The target is a bacterial Fis family transcriptional regulator.

Target sequence: MPSSKREQARTDRRLVSALTHACETAKAEMPGFCWLTHEVDYAAFPASLQVVWVFDTLADKNAALARGLVERMIGLTVEALDDAQVSLSNPSAHVHVDCEELCLRENAGDWQQRIKRKYARRG

Starting minibinder sequence: SKNSSEYLFYYLYDKVFEFLEEKLKKGEKVTKKEILELVEKLMKEQGGYVSYAQYYFYQVLNEMKKNSKDEKLKEKVKKILFQN

Folding the sequences together gives this model.
């Protein structure tokens, strides 16, 4: 049974609040980082939760990957999920890195389409 | 006791809808940047952080694209979502 819309809204507010802190930390540390977002299907929560870290250009994304910043992004995500009282068994599988440049090229700038097609899943 | 909480989403939806209706009525173009700036402004006025403005921007516009009964508004929203 999915939780009520009110419970889902409360959970979403906790996630947004906690992930906002992770986002602000990353903006101070990671060149070219722009924003992050999450995608969730509450019928399969918390296993469906996906967190997408978005850089401006492909070059910015590749530089972050080359520096090993994925581990920092995973760590910040785990801290945020702990703060939001969300537990995932394998957090690294739920953290994704992307960029505006690729979304523009591949999805005409439609992030909801891109996230749904690339990252949304039940588990 | 639990009170109904006012969802930031619905507040942003109503304000962005009013903004887009006014622009459509006047035949004026609207950019992705203008709507994102409006969302950021509104979130600041509600005492929130703007770090998640992109999330709300897409949630609001995609809801309008999906559920608005105004077909001209839906077309305008589609164009905005696919702007460079």
């Amino acid at each position: 049974m999915p939780s009520s819309k009110r419970e889902q809204a409360r959970t979403d507010r906790r996630l947004v609040s906690a992930l906002t802190h992770a986002c602000e930390t990353a903006k101070a540390e990671m060149p070219g980082f722009c924003w992050l977002t999450h995608e969730v299907d509450y019928a399969a929560f918390p296993a469906s939760l996906q967190v997408v870290w978005v850089f401006d250009t492909l070059a910015d994304k590749n530089a972050a990957l080359a520096r090993g910043l994925v581990e920092r992004m995973i760590g910040l995500t785990v801290e945020a999920l702990d703060d939001a009282q969300v537990s995932l068994s394998n957090p690294s599988a739920h953290v994704h890195v992307d960029c505006e440049e690729l979304c523009l090229r591949e999805n005409a700038g439609d992030w909801q389409q891109r996230i749904k097609r690339k990252y949304a899943r039940r588990g | 006791s639990k009170n109904s909480s006012e969802y930031l989403f619905y507040y942003l939806y109503d304000k962005v809808f009013e903004f887009l209706e006014e622009k459509l009525k006047k035949g004026e173009k609207v950019t992705k940047k203008e709507i994102l700036e409006l969302v950021e402004k509104l979130m600041k006025e509600q005492g929130g952080y703007v770090s998640y403005a992109q999330y709300y921007f897409y949630q609001v516009l995609n809801e309008m694209k999906k559920n608005s009964k105004d077909e001209k508004l839906k077309e305008k929203v589609k164009k905005i979502l696919f702007q460079n």

Every structure and binding outcome here is computed, with no experimental measurement behind it.

The first variant carries Y55F, in helix 3 of the binder. The starting design, which serves as the parent sequence, cannot be placed reliably on the target, so Y55 has no assignable contacts. The predicted binding call for Y55F is no appreciable change, and the parent stays. The new phenylalanine rests against target T37. The tyrosine hydroxyl appears dispensable in this background.

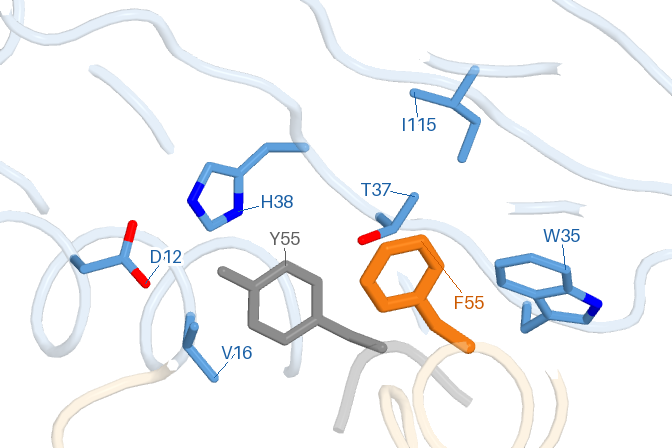
Y55F is shown with the old side chain in gray, the new one in orange, and target residues including W35, T37 and H38 in blue. These views use one predicted model apiece and draw its polar contacts as dashes; only those that persist from model to model count as bonds in the text.

F82V puts a small, branched side chain near the binder's C-terminus, in helix 4. What F82 touches in the parent sequence is unknown. With F82V, the binder is expected to grip the target about as well as before, and the mutation is not kept. The variant's placement is also uncertain, so no contacts explain the result.

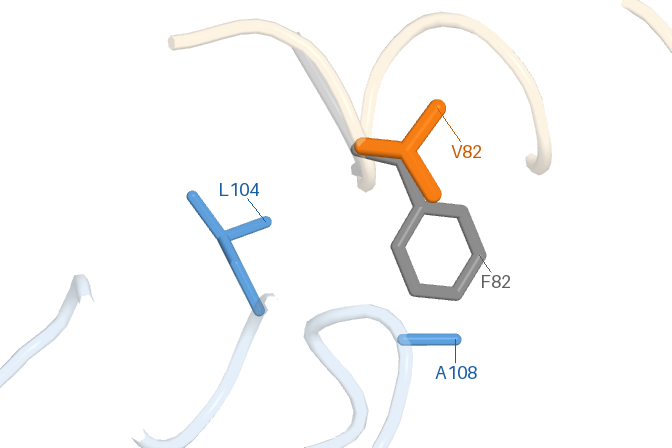
F82V is shown near target L104 and A108, with the old binder laid onto the new pose.

F82I replaces the same unplaced ring with isoleucine, one carbon larger than valine. The computed effect on binding is neutral, and F82 remains. Again no dependable complex emerges, which suggests that trading aromatic for aliphatic bulk here does not address what limits this parent.

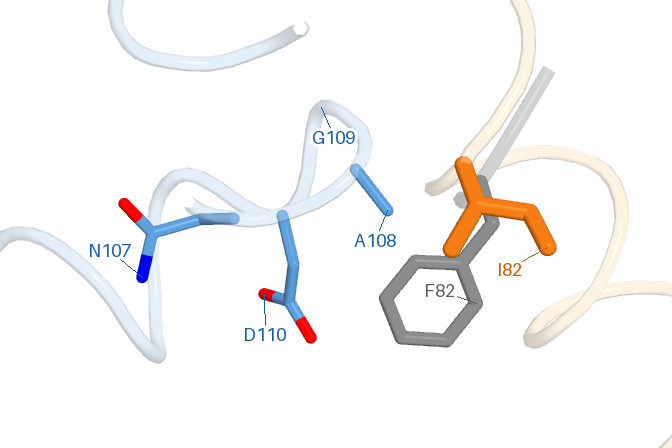
F82I is shown with target N107, A108, G109 and D110.

Y56I exchanges a helix 3 tyrosine, whose partners are undefined, for a beta-branched side chain. The takeaway is that predicted binding deteriorates, and the mutation is dropped. I56 has no trustworthy contacts either. Losing the ring or crowding the helix backbone could be responsible, but both are conjecture.

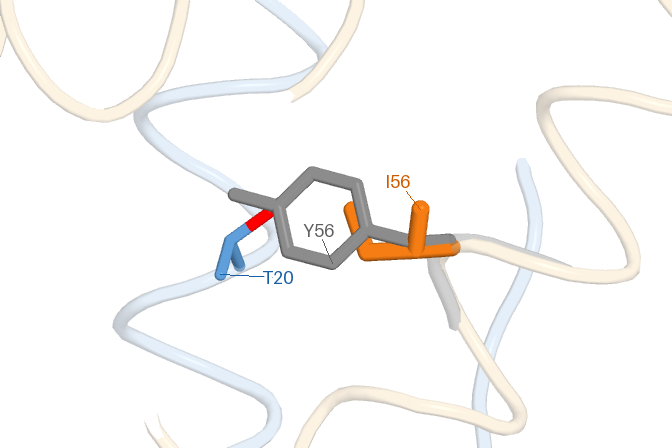
Y56I is shown near target T20, with the old binder laid onto the new pose.

Q54M swaps a polar glutamine near the start of helix 3, with no established contacts, for a similarly long hydrophobic residue. In summary, modelled binding moves in neither direction, and the parent sequence stands. The binder still lacks a settled position. Added hydrophobicity at 54 is apparently not enough to give it one.

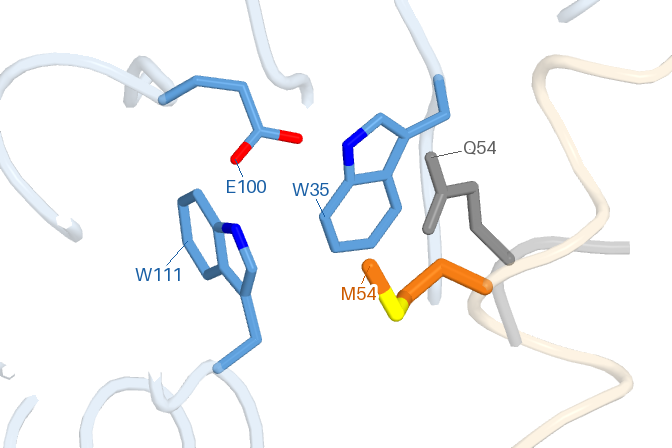
Q54M is shown with target W35, E100 and W111.

Y55Q replaces the ring at binder position 55, unplaced in the parent, with a flexible amide. Were the binder to take on Y55Q, the expected result would be a loss of binding, so Y55 stays. The variant yields no reliable contacts. Since phenylalanine is tolerated, the ring probably matters more here than the ability to form a side-chain hydrogen bond.

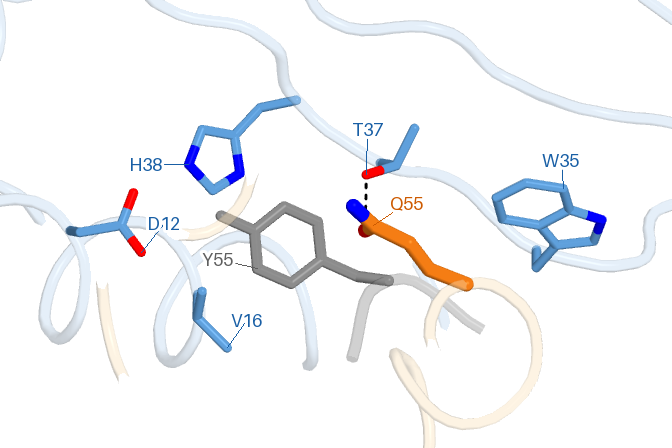
Y55Q is shown with target D12, V16, W35, T37 and H38.

Y58E introduces a negative charge into helix 3, in place of a tyrosine whose partners cannot be read from this parent. The predicted binding call is a loss, and the mutation is set aside. The complex remains uncertain, so the cost of removing the ring cannot be separated from that of adding the charge.

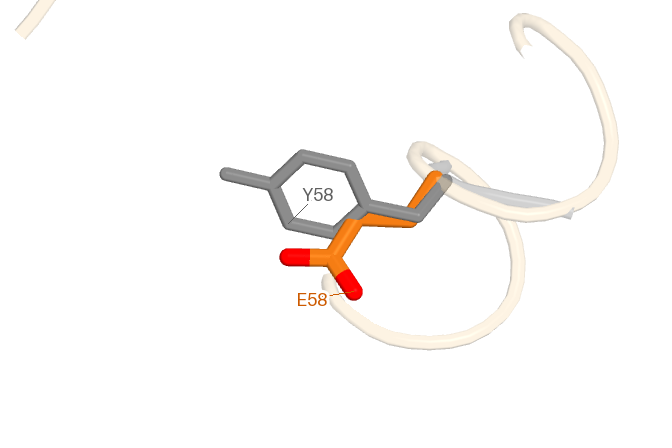
Y58E is shown with the old binder laid onto the new pose and no target residue close enough to draw.

Y55W enlarges the aromatic side chain at binder position 55, where the parent's contacts are unresolved. With Y55W, the modelled grip on the target is about the same, and tyrosine is retained. The indole cannot be located with confidence. Still, tyrosine, phenylalanine and tryptophan behave alike while glutamine falls behind, which points to a preference for an aromatic or bulky hydrophobic residue.

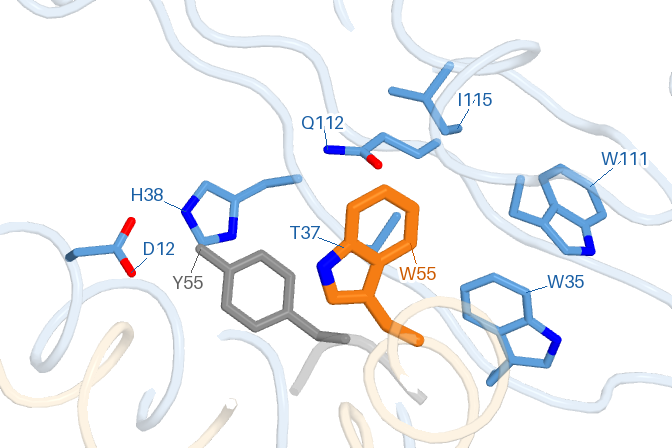
Y55W is shown with target residues including W35, T37, W111 and Q112.

F82L puts leucine, a good helix former, in place of the helix 4 phenylalanine, which has no defined partner in this parent. The predicted effect on binding is neutral, and the parent sequence is unchanged. L82 does lie against target A108, but that small hydrophobic contact seems insufficient to make a difference.

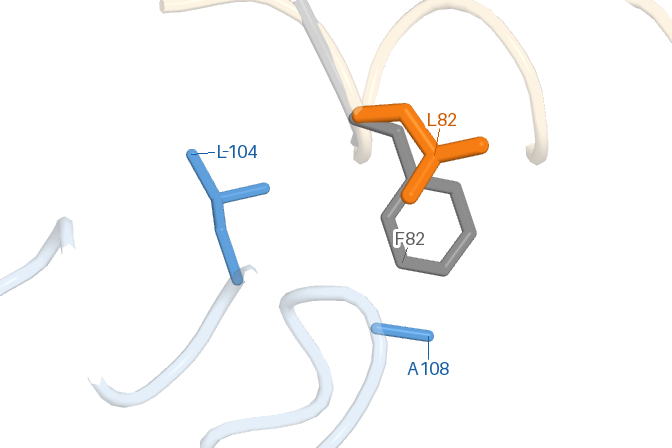
F82L is shown near target L104 and A108, with the old binder laid onto the new pose.

F82N turns the same phenylalanine, its surroundings still uncertain, into a small polar residue. The takeaway is that computed binding holds steady, and the mutation is not adopted. No contacts can be assigned to N82. Tolerance of both polar and aliphatic residues suggests that position 82 contributes little while the binder is so poorly positioned.

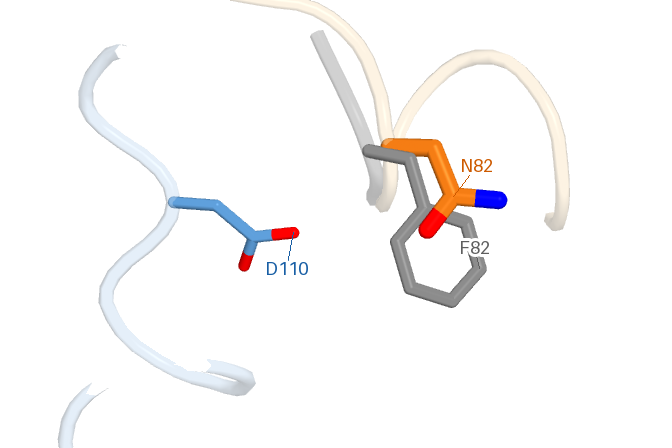
F82N is shown near target D110, with the old binder laid onto the new pose.

Q54P places a proline near the start of helix 3, where the glutamine has no known target partner. In summary, predicted binding moves sharply upward, and this variant becomes the parent sequence. P54 sits against target W35, and the binder now has a well-defined interface.

Proline rings often stack favorably on tryptophan, and proline is much easier to accommodate at the beginning of a helix than in its middle. Because flexible, hydrophobic methionine makes no difference here, the gain probably comes from proline's compact shape, its restraint of the backbone, or both.

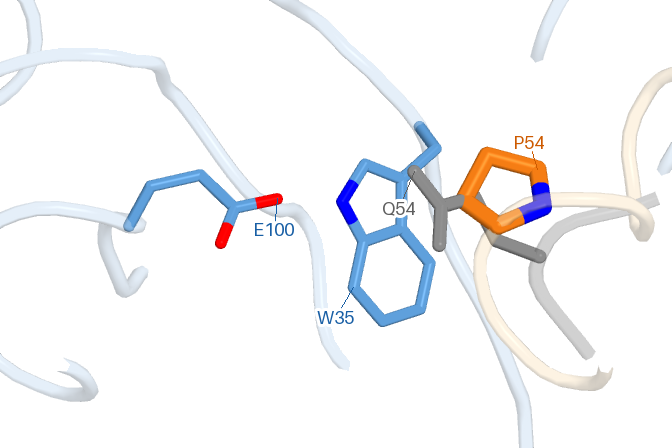
Q54P is shown with target W35 and E100.

N62T lies farther along helix 3. In the new parent, N62 hydrogen-bonds to the backbone of target G109 and leans on D110 in the same target loop. Were the binder to take on N62T, the predicted result would be a large loss of binding, so N62 is kept.

T62 only grazes target D110, the bond to G109 is gone, and the binder shifts. Binder Y55 and Q59 also lose their backbone hydrogen bonds to target Q112, and Y55 no longer rests on that residue. Threonine is polar too, but its hydroxyl probably cannot match the reach and geometry of the amide, which seems to hold the helix in register.

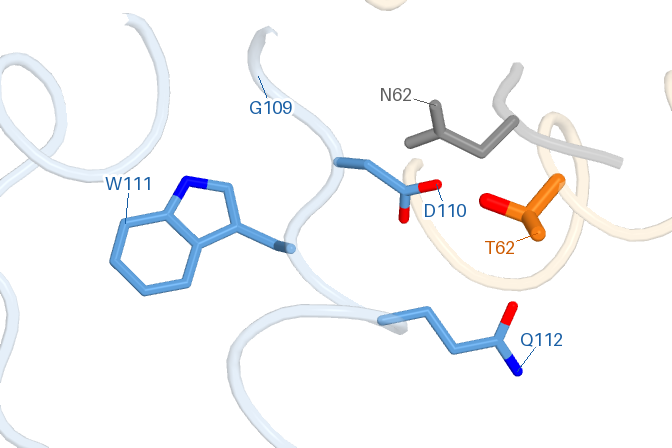
N62T is shown with target G109, D110, W111 and Q112.

Y58V shrinks a helix 3 tyrosine that, in the current parent, nestles among target W35, E100, G109 and W111 and hydrogen-bonds to E100. The computed binding call is a large loss, and the variant is discarded. With V58, the binder can no longer be placed reliably. Valine presumably cannot fill the space beside the target's tryptophans, and it has no hydroxyl to offer the glutamate.

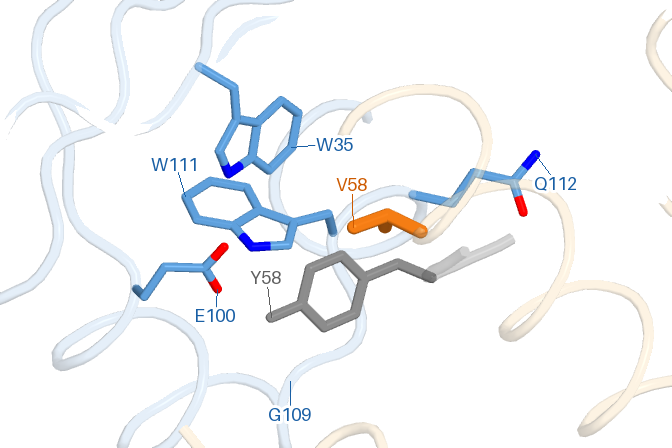
Y58V is shown with target W35, E100, G109, W111 and Q112.

F82M substitutes an unbranched, flexible side chain for the helix 4 phenylalanine, which now contacts target L104 and A108. With F82M, the binder is predicted to grip the target better, and the mutation joins Q54P in the parent sequence.

M82 touches the same target residues, so the contacts alone do not explain the gain. Methionine may conform to this small hydrophobic patch more easily than a rigid ring. The neutral results for valine, isoleucine, leucine and asparagine come from a parent without P54, so they do not show how those residues would compare here.

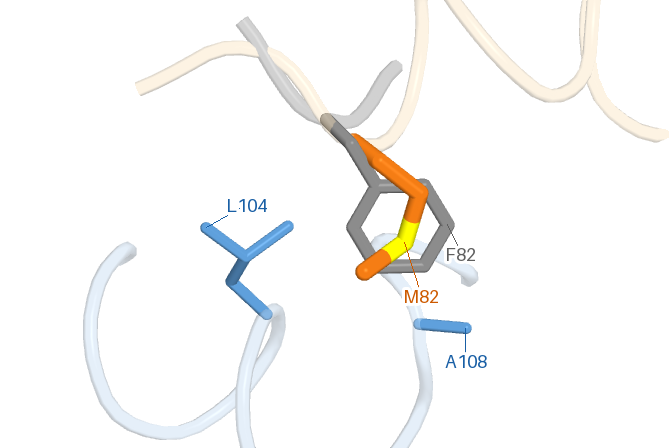
F82M is shown with target L104 and A108.

Y52L alters a tyrosine early in helix 3. Y52 lies against V16 on a target helix and L36, T37 and H38 on a target strand, and hydrogen-bonds to H38. The modelled effect of Y52L on binding is strongly negative, and Y52 stays. The variant has no dependable position on the target. Leucine preserves hydrophobicity, so this site likely needs tyrosine's flat ring, its hydroxyl, or both.

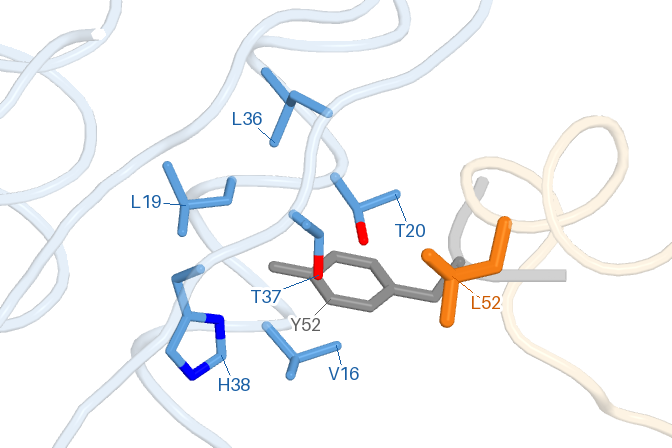
Y52L is shown with target V16, L19, T20, L36, T37 and H38.

Y49G removes the side chain from a binder loop residue just before helix 3. Y49 covers V16, S17 and T20 on the target helix and hydrogen-bonds to S17. The takeaway is that predicted binding deteriorates severely, and the mutation is not carried forward. G49 makes only glancing contact with target V16 and T20. The lost surface and hydrogen bond are the likely causes, and glycine may also loosen the loop.

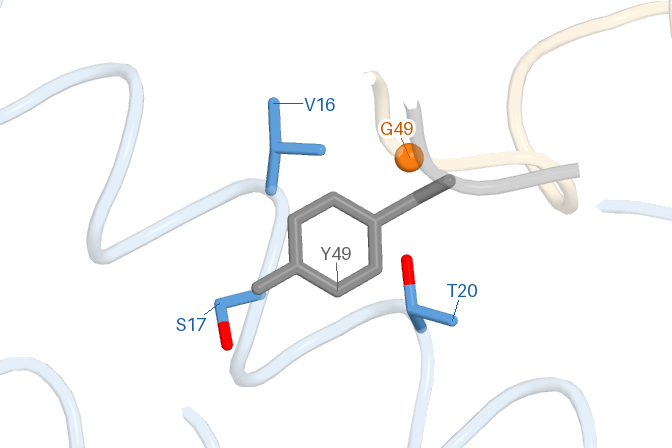
Y49G is shown with target V16, S17 and T20.

Y58E is now made in the parent carrying Q54P/F82M, where Y58 contacts target W35, G109 and W111 and hydrogen-bonds to E100. In summary, expected binding moves steeply downward, and the parent sequence stands. No credible placement remains for the variant. Glutamate would put a negative charge near target E100, which may add to the penalty. However, uncharged valine is also very costly, so the loss of tyrosine's ring and hydroxyl is the inference that fits both.

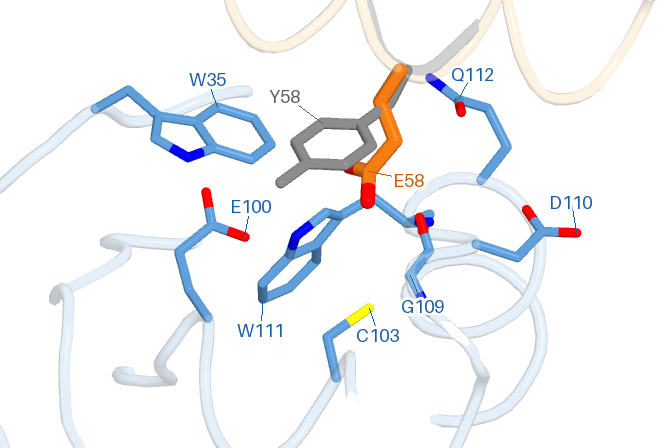
Y58E is shown near target residues including W35, E100, G109 and W111, with the variant laid onto the earlier design's pose.

The best design overall is Q54P/F82M. It is predicted to bind far better than the starting design, and its interface is modelled with confidence.

Final sequence: SKNSSEYLFYYLYDKVFEFLEEKLKKGEKVTKKEILELVEKLMKEQGGYVSYAPYYFYQVLNEMKKNSKDEKLKEKVKKILMQN

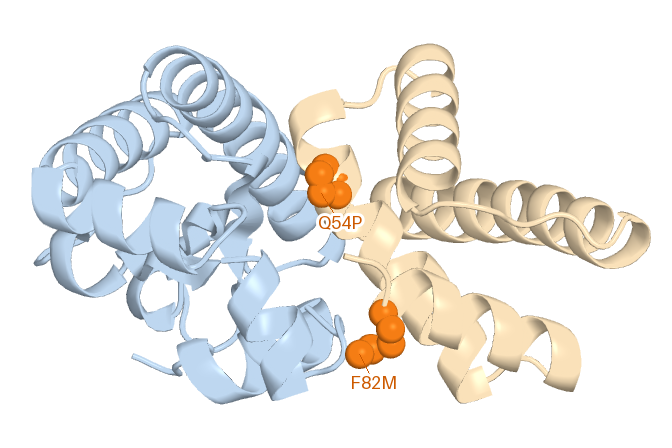
The whole final complex is shown with the target in pale blue, the binder in pale orange, and the Q54P/F82M side chains as orange spheres.

For this target, the predictions favor an interface carried by binder helix 3 and the loop before it, with tyrosines that combine broad contact with a hydrogen bond. Binder Y49 covers the target helix around S17, Y52 spans target V16 and the strand at H38, and Y58 meets target W35 and W111 while bonding to E100. Binder position 54 favors proline against target W35, and position 62 favors asparagine reaching the backbone of target G109. In helix 4, methionine at 82 is preferred to phenylalanine against target L104 and A108 when P54 is present.

Binder position 55, beside target T37 and Q112, appears to want an aromatic residue, though that evidence comes only from the starting background. Binder S51 rests on target T20 and C23, Q59 engages target Q112, and K66 forms a salt bridge with target D110, but no variant tests these positions.

The predictions argue against stripping the ring from binder positions 49, 52 or 58, placing an acid at 58, or substituting threonine at 62. Glutamine at 55 and isoleucine at 56 are also disfavored, at least in the starting design.